Scientist: The target is small ribosomal subunit protein bS20 from Eubacteriales.

Target sequence: MPNIKSSEKRVRSNERKAEHNKRLRSELKTVVKKAINAQEQDLVNKDDVVKEAQKKLDHAVSKGIIHKNTAARRKARIVRTQPLAD

Starting minibinder sequence: ELLKLKKKRDIYYLGIQNDYGRLFAIVESEDDEMQEIEIKKKSLKAIILVLKEIVKELREKYGAKEVYADMPPTKENIEIAKALGIEIEIPQ

A model of the two together, with the target as the first chain:
């Protein structure tokens, strides 16, 4: 029978993955903020920025980084954001 | 005190994220201000205690009128939401 320390290796790997996920959640916040800013400033590339943010939010749900309701809520806020009034 | 939010809002969302054995309370306002608080003790009782304090701070310090559980409606999560006196957010 092989002598494997898989539980210790898995614990260290899981800690690194947890820290990575925390960073990914922080990066999603930045991506959402960028998309909202693109909407508010009516940027020429706003549709591309919005699509990228939506893609990243959906990807994060599929990887278990955020709950689907969180992604849906953030996507709705991005879409409903209007250009800033004069 | 657990929360260091910058703005007072009417609606907040409170969830739990399990990142490979590390538990975090995730607090998010209706305008996407977010804070994560690690929950060190993982028993159901300890989790509920931390979340209750967060709900109390949201209501008392940040003026929250509505707090929702942003979590899947599993049996355990329904029990948690009931203990907190808040409702699980229904997907839109």
């Amino acid at each position: 029978m092989p002598n494997i320390k898989s539980s210790e290796k898995r614990v260290r790997s899981n800690e690194r993955k947890a820290e990575h996920n925390k960073r990914l959640r922080s990066e999603l916040k930045t991506v959402v903020k960028k998309a909202i800013n693109a909407q508010e400033q009516d940027l020429v590339n706003k549709d591309d920025v919005v699509k990228e943010a939506q893609k990243k939010l959906d990807h994060a749900v599929s990887k278990g980084i955020i709950h689907k309701n969180t992604a849906a809520r953030r996507k709705a806020r991005i879409v409903r954001t209007q250009p800033l009034a004069d | 005190e657990l929360l260091k939010l910058k703005k007072k809002r009417d609606i907040y969302y409170l969830g739990i994220q399990n990142d490979y054995g590390r538990l975090f309370a995730i607090v998010e306002s209706e305008d996407d201000e977010m804070q994560e608080i690690e929950i060190k003790k993982k028993s159901l009782k300890a989790i509920i205690l931390v979340l209750k304090e967060i709900v109390k701070e949201l209501r008392e310090k940040y003026g929250a009128k509505e707090v929702y559980a942003d979590m899947p409606p599993t049996k355990e999560n329904i029990e948690i939401a009931k203990a907190l006196g808040i409702e699980i957010e229904i997907p839109q």

Colleague: Every structure and every effect on binding discussed here comes from computation, not from laboratory measurement.

Scientist: With the starting binder as our template, what does the replacement Y20→D do?

Colleague: It is predicted to bind far worse. The binder's Y20 sits in a loop and rests against the target's N14 and K17. With aspartate there, no reliable bound arrangement emerges, so new contacts can't be described. A short, charged side chain probably cannot stand in for the broad surface of the ring, even beside a lysine.

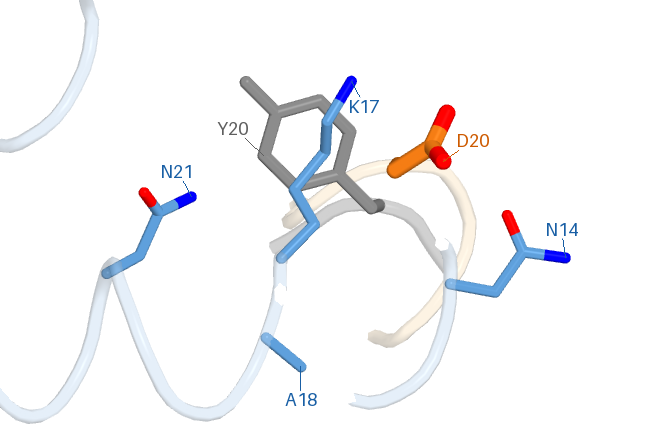
Y20→D near target N14, K17, A18 and N21, with the old side chain gray, the new one orange and target residues blue. Only one of the repeated predictions is pictured each time, with dashes for its possible hydrogen bonds; some don't hold up in repeat predictions, and the text doesn't count them.

Scientist: What about E36→W, on the binder's third strand?

Colleague: That is expected to reduce affinity. The glutamate lies against target K22 and forms a salt bridge with target R25. The tryptophan candidate can't be placed with confidence, so I can only infer that a bulky ring is a poor substitute for a flexible polar group here.

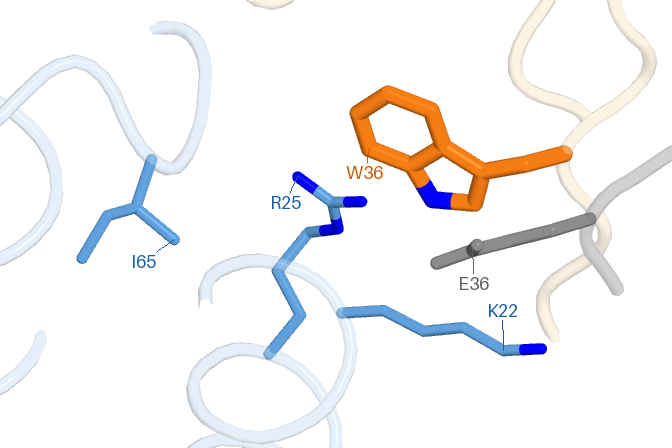
E36→W with target K22, R25 and I65.

Scientist: How does the loop replacement D70→Y fare?

Colleague: It is predicted to be tolerated, with no real gain, so the template stays. Aspartate hydrogen-bonds to target T70 and pairs with the charge of R73. Tyrosine instead lies across target H67, N69 and T70 and hydrogen-bonds to R73. Elsewhere, binder E28 and D32 gain contacts while P72 and E89 lose some, and the exchanges may simply cancel.

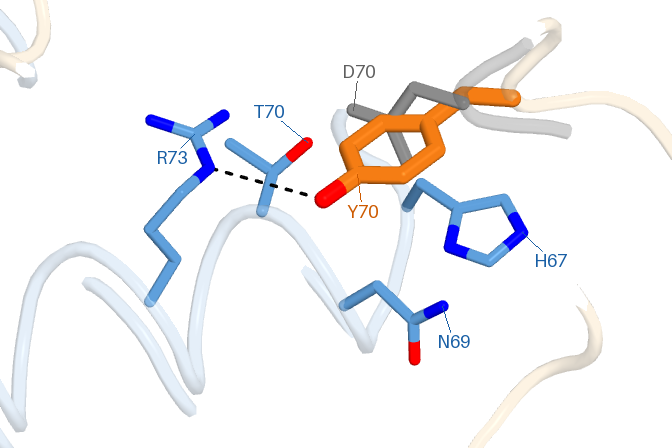
D70→Y beside target H67, N69, T70 and R73.

Scientist: And E36→Q?

Colleague: This one is expected to enhance affinity, and it becomes the template. Glutamine gives up the salt bridge but hydrogen-bonds to the target's R25, S26 and K22 backbone, while nestling against K22 and R25. Binder Q17 and I26 also settle against R25. An amide can both donate and accept hydrogen bonds, whereas a carboxylate only accepts, which may be why it suits this stretch of helix.

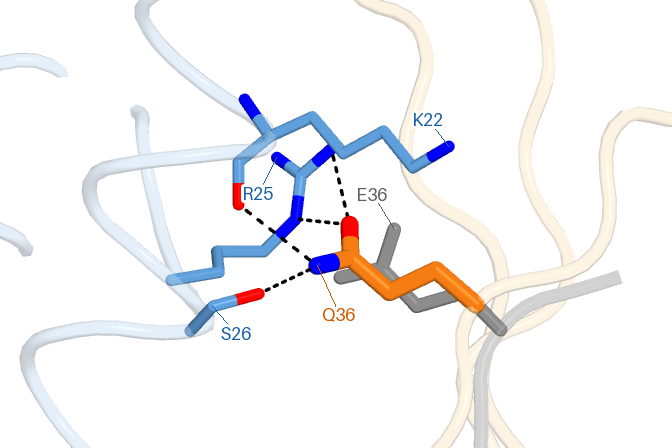
E36→Q with target K22, R25 and S26.

Scientist: What happens with R22→T/E89→F?

Colleague: The pair is predicted to boost binding, and both replacements carry forward. On the binder's second strand, threonine keeps the arginine's contact with target A18 but loses its salt bridge to E19. At loop position 89, phenylalanine leans on target R73, where glutamate makes a salt bridge. Aromatic rings often sit well against arginine, but neither replacement appears alone, so the credit can't be divided.

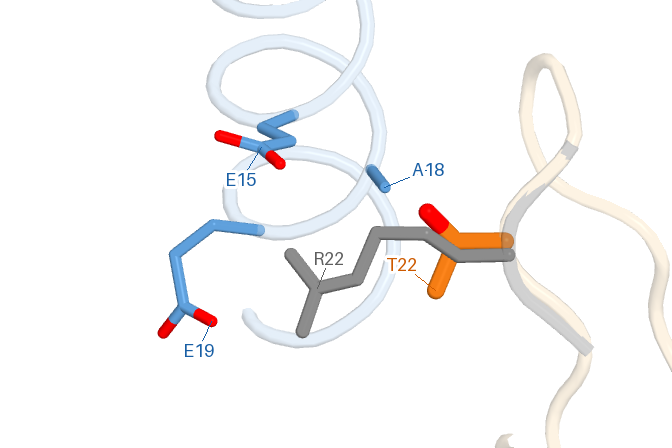
R22→T near target E15, A18 and E19.

Scientist: What does Q17→L do on the binder's first strand?

Colleague: Predicted binding is essentially unchanged, and the template keeps glutamine. Both side chains touch target R25. Leucine loses the hydrogen bond to the backbone of target G64 but reaches I66 and H67 in the same loop. Binder E30 and D70 also pick up hydrogen bonds. The new contacts seem roughly to repay the lost one.

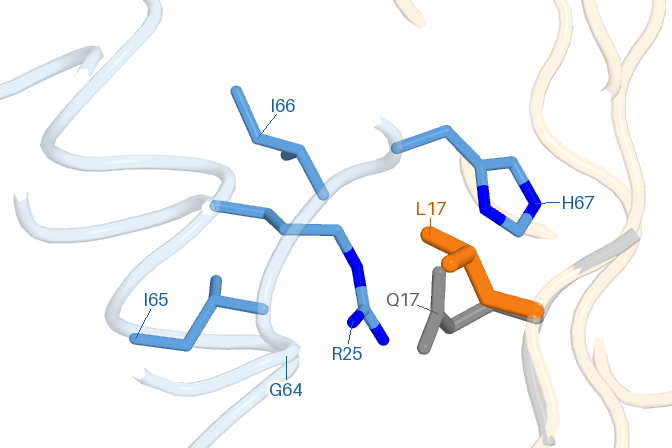
Q17→L with target R25 and the loop from G64 to H67.

Scientist: How about Y13→D/D32→Y?

Colleague: Together they are predicted to be severely damaging. On the first strand, binder Y13 rests on target R73, and aspartate keeps that contact while adding salt bridges to R73, R74 and R77. On the third strand, tyrosine at 32 trades a salt bridge with target R77 for contact with V32, I36 and R74. Binder E28 loses its bridge to R73, though P91 now touches that arginine. These contacts don't explain so large a drop, and neither replacement can be blamed alone.

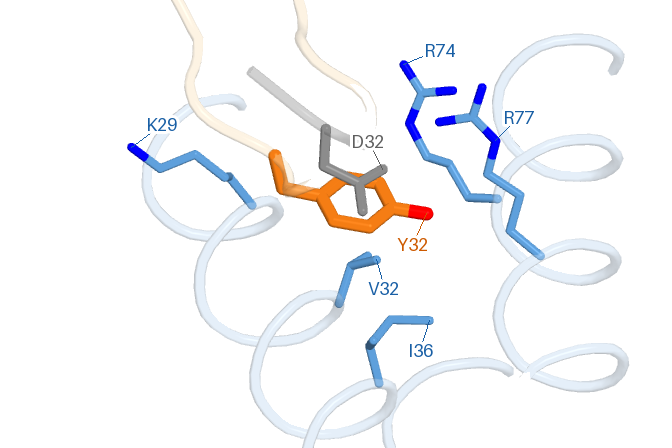
D32→Y among target K29, V32, I36, R74 and R77.

Scientist: What is the prediction for Q36→Y?

Colleague: The candidate is predicted to bind worse than the template. Tyrosine still lies against target K22 and R25 and hydrogen-bonds to R25, but the bonds to S26 and the K22 backbone disappear. Binder T22, I26 and M34 also lose packing contacts, although D32 and D70 gain hydrogen bonds. The larger ring may keep the neighbouring side chains from seating closely.

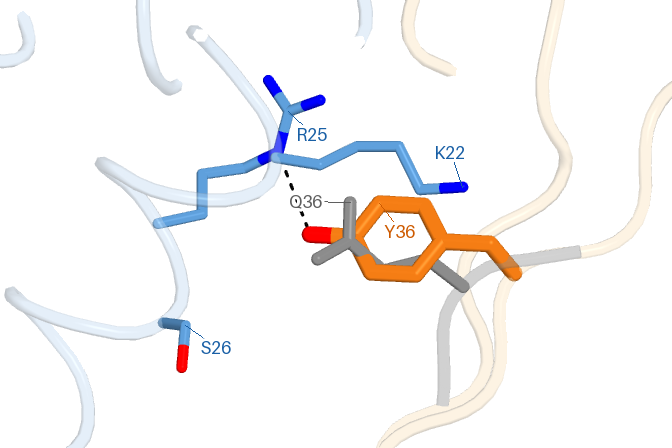
Q36→Y beside target K22, R25 and S26.

Scientist: And if the replacement is D32→G?

Colleague: It is predicted to be advantageous, and this candidate is the new template. The aspartate's salt bridge to target R77 goes, and glycine only grazes K29 and R77. However, the backbone of binder E30 now hydrogen-bonds to R77, and binder D70 gains a hydrogen bond to target N69. Glycine's small size and flexibility may let the adjoining loop meet the arginine more comfortably.

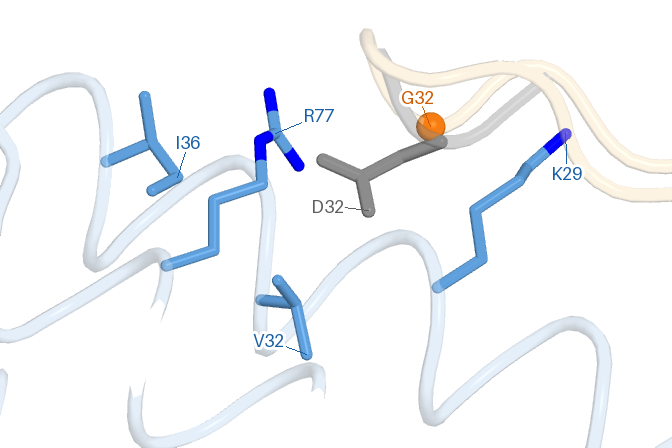
D32→G with target K29, V32, I36 and R77.

Scientist: What comes of D19→Y, on the first strand?

Colleague: It is expected to reduce affinity sharply. Binder D19 touches target A18 and N21, hydrogen-bonds to N21 and forms a salt bridge with R25. Tyrosine keeps the packing and finds hydrogen bonds to target R25 and the I65 backbone, but gives up the bridge and the N21 bond. Binder Q17 also loses its hold on R25 and G64, and Q36 its hydrogen bond to R25. The ring appears to unsettle the whole network around that arginine.

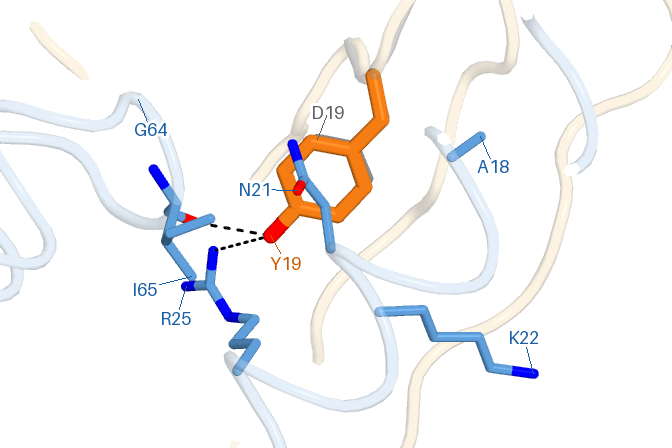
D19→Y amid target A18, N21, K22, R25, G64 and I65.

Scientist: How does Q17→L behave now that the template carries G32?

Colleague: Again it is predicted to be tolerated without helping, so it isn't kept. Leucine makes the same trade, giving up the bond to the target's G64 backbone for contact with I66 and H67 while staying against R25. The position seems to accept either polar or nonpolar chemistry at about this size.

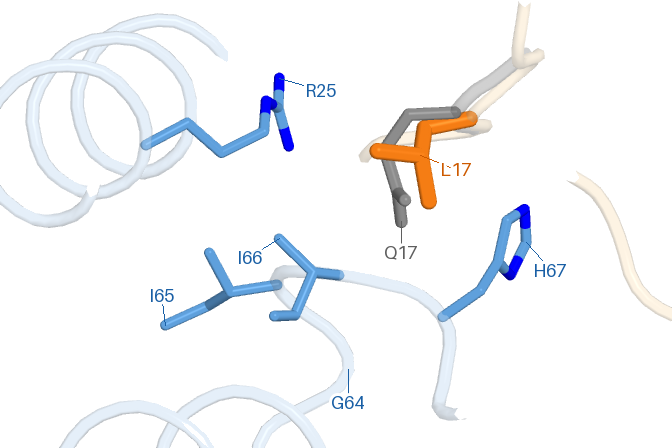
Q17→L near target R25, G64, I65, I66 and H67.

Scientist: And the combination Q17→L/Q36→F?

Colleague: That is predicted to diminish binding greatly. The template's glutamines hydrogen-bond to target G64, K22, R25 and S26 between them, and neither new side chain can do that. The candidate has no trustworthy placement to inspect. Since leucine alone is neutral on this template, suspicion falls on the phenylalanine, either by itself or in combination with it.

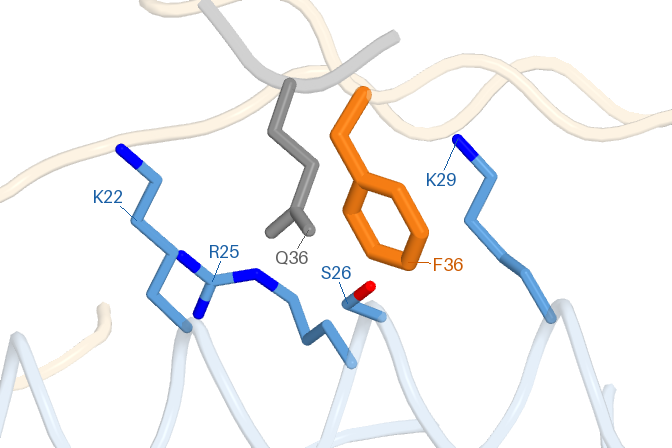
Q36→F with target K22, R25, S26 and K29.

Scientist: What does D70→P do?

Colleague: Proline is predicted to be damaging there. In the template, binder D70 hydrogen-bonds to target N69 through both backbone and side chain, bonds to T70 and forms a salt bridge with R73. Proline, with no backbone NH or polar side chain, only brushes target H67, N69 and T70. Given that tyrosine is tolerated in the starting binder, the likely problem is losing those interactions with nothing in return, more than losing the charge itself.

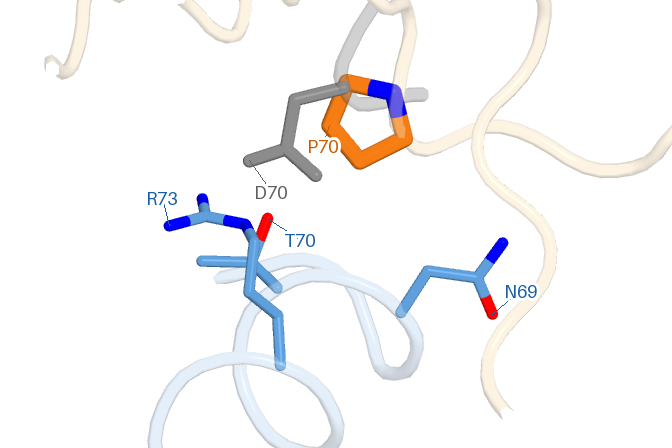
D70→P beside target N69, T70 and R73.

Scientist: How does E28→W/D31→Y compare with the template?

Colleague: It is predicted to bind much worse. Binder E28, on the second strand, forms salt bridges with target R73 and R74, and the backbone of loop residue D31 hydrogen-bonds to target R77. The modelled complex is too uncertain to show what the new rings do. Swapping two acids for bulky aromatics plausibly spoils the match to this arginine-rich patch, but their separate effects are unknown.

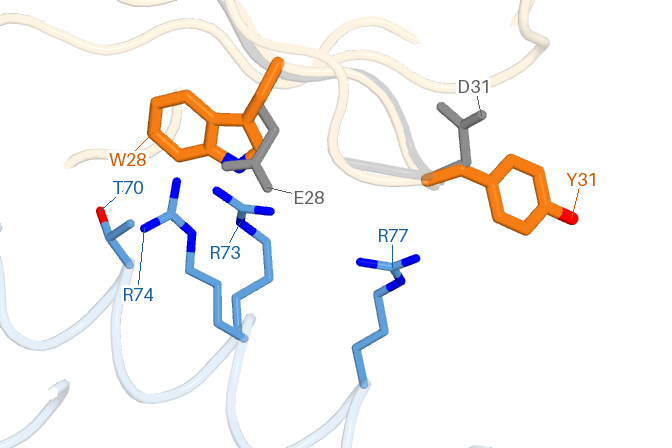
E28→W/D31→Y laid onto the template's pose, with target T70, R73, R74 and R77.

Scientist: What about Q36→D?

Colleague: This replacement is expected to reduce affinity. Aspartate touches target K22 and forms a salt bridge with R25, much like the starting glutamate, but lacks glutamine's hydrogen bonds to S26 and the K22 backbone. Binder M34 also loses contact with target K29. Both acids trail the amide, which suggests that the hydrogen-bond pattern matters more here than charge pairing.

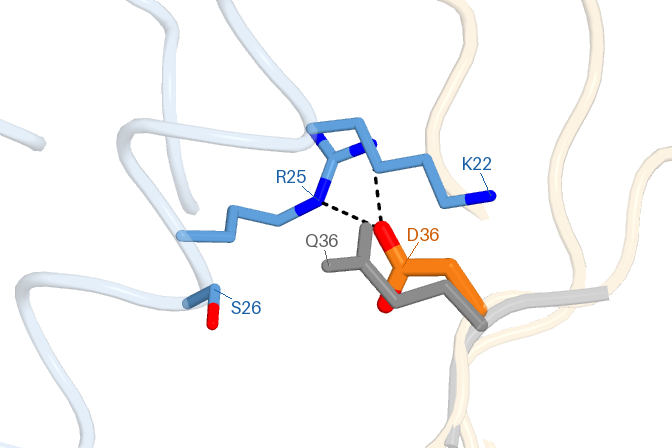
Q36→D with target K22, R25 and S26.

Scientist: And Y20→G/Q36→D?

Colleague: The pair is predicted to diminish binding drastically. Aspartate makes the same contacts as it does alone, while glycine scarcely reaches target N14 and loses the tyrosine's contact with K17. Binder F24 shifts from target K22 to A18, and binder Q17 and M34 come away from R25 and K29, respectively. Because Q36→D alone costs less, removing the ring probably accounts for the extra loss, in line with Y20→D.

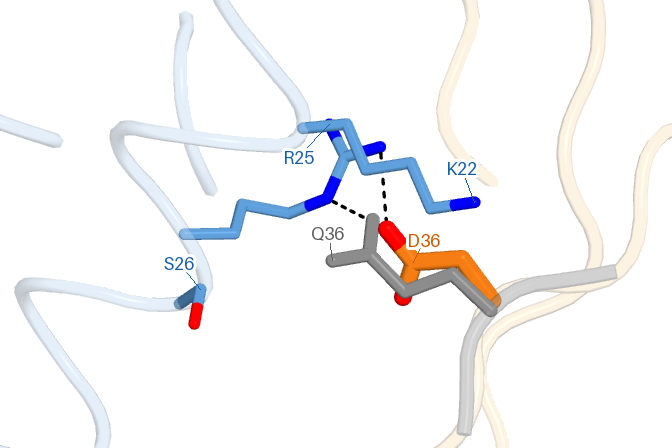
Q36→D in the Y20→G/Q36→D candidate, near target K22, R25 and S26.

Scientist: Which candidate is best overall?

Colleague: The one carrying R22→T/D32→G/E36→Q/E89→F. It is predicted to bind far better than the starting binder, and its interface is modelled with confidence.

Its sequence is: ELLKLKKKRDIYYLGIQNDYGTLFAIVESEDGEMQQIEIKKKSLKAIILVLKEIVKELREKYGAKEVYADMPPTKENIEIAKALGIEIFIPQ

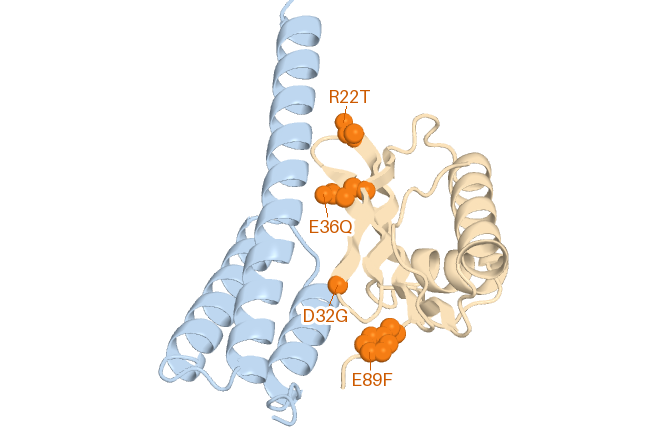
The whole final complex, with the target pale blue, the binder pale orange and the side chains that differ from the start as orange spheres.

Scientist: So what does this target want from a binder?

Colleague: Along the target's helix from N14 to K29, the predictions favor a binder with a tyrosine ring at 20, a compact acid at 19 and glutamine at 36. Binder D19 and Q36 share target R25, with Q17, I26 and M34 packed around it, and position 17 also accepts leucine.

Around the target's N69 to R77, they favor keeping binder Y13 and E28 against the arginines, although both are only changed in pairs. Binder position 70 does best with a side chain that can hydrogen-bond, such as aspartate or tyrosine, and glycine is preferred to aspartate at 32. Threonine at 22 and phenylalanine at 89 are favored as a pair.

The predictions argue against removing the ring at 20, placing tyrosine at 19, aromatics or acids at 36, or proline at 70, and against Y13→D/D32→Y and E28→W/D31→Y. Although this surface is rich in positive charge, every candidate that improves predicted binding gives up a salt bridge, so well-fitted hydrogen bonds and packing appear to count for more than simply adding acids.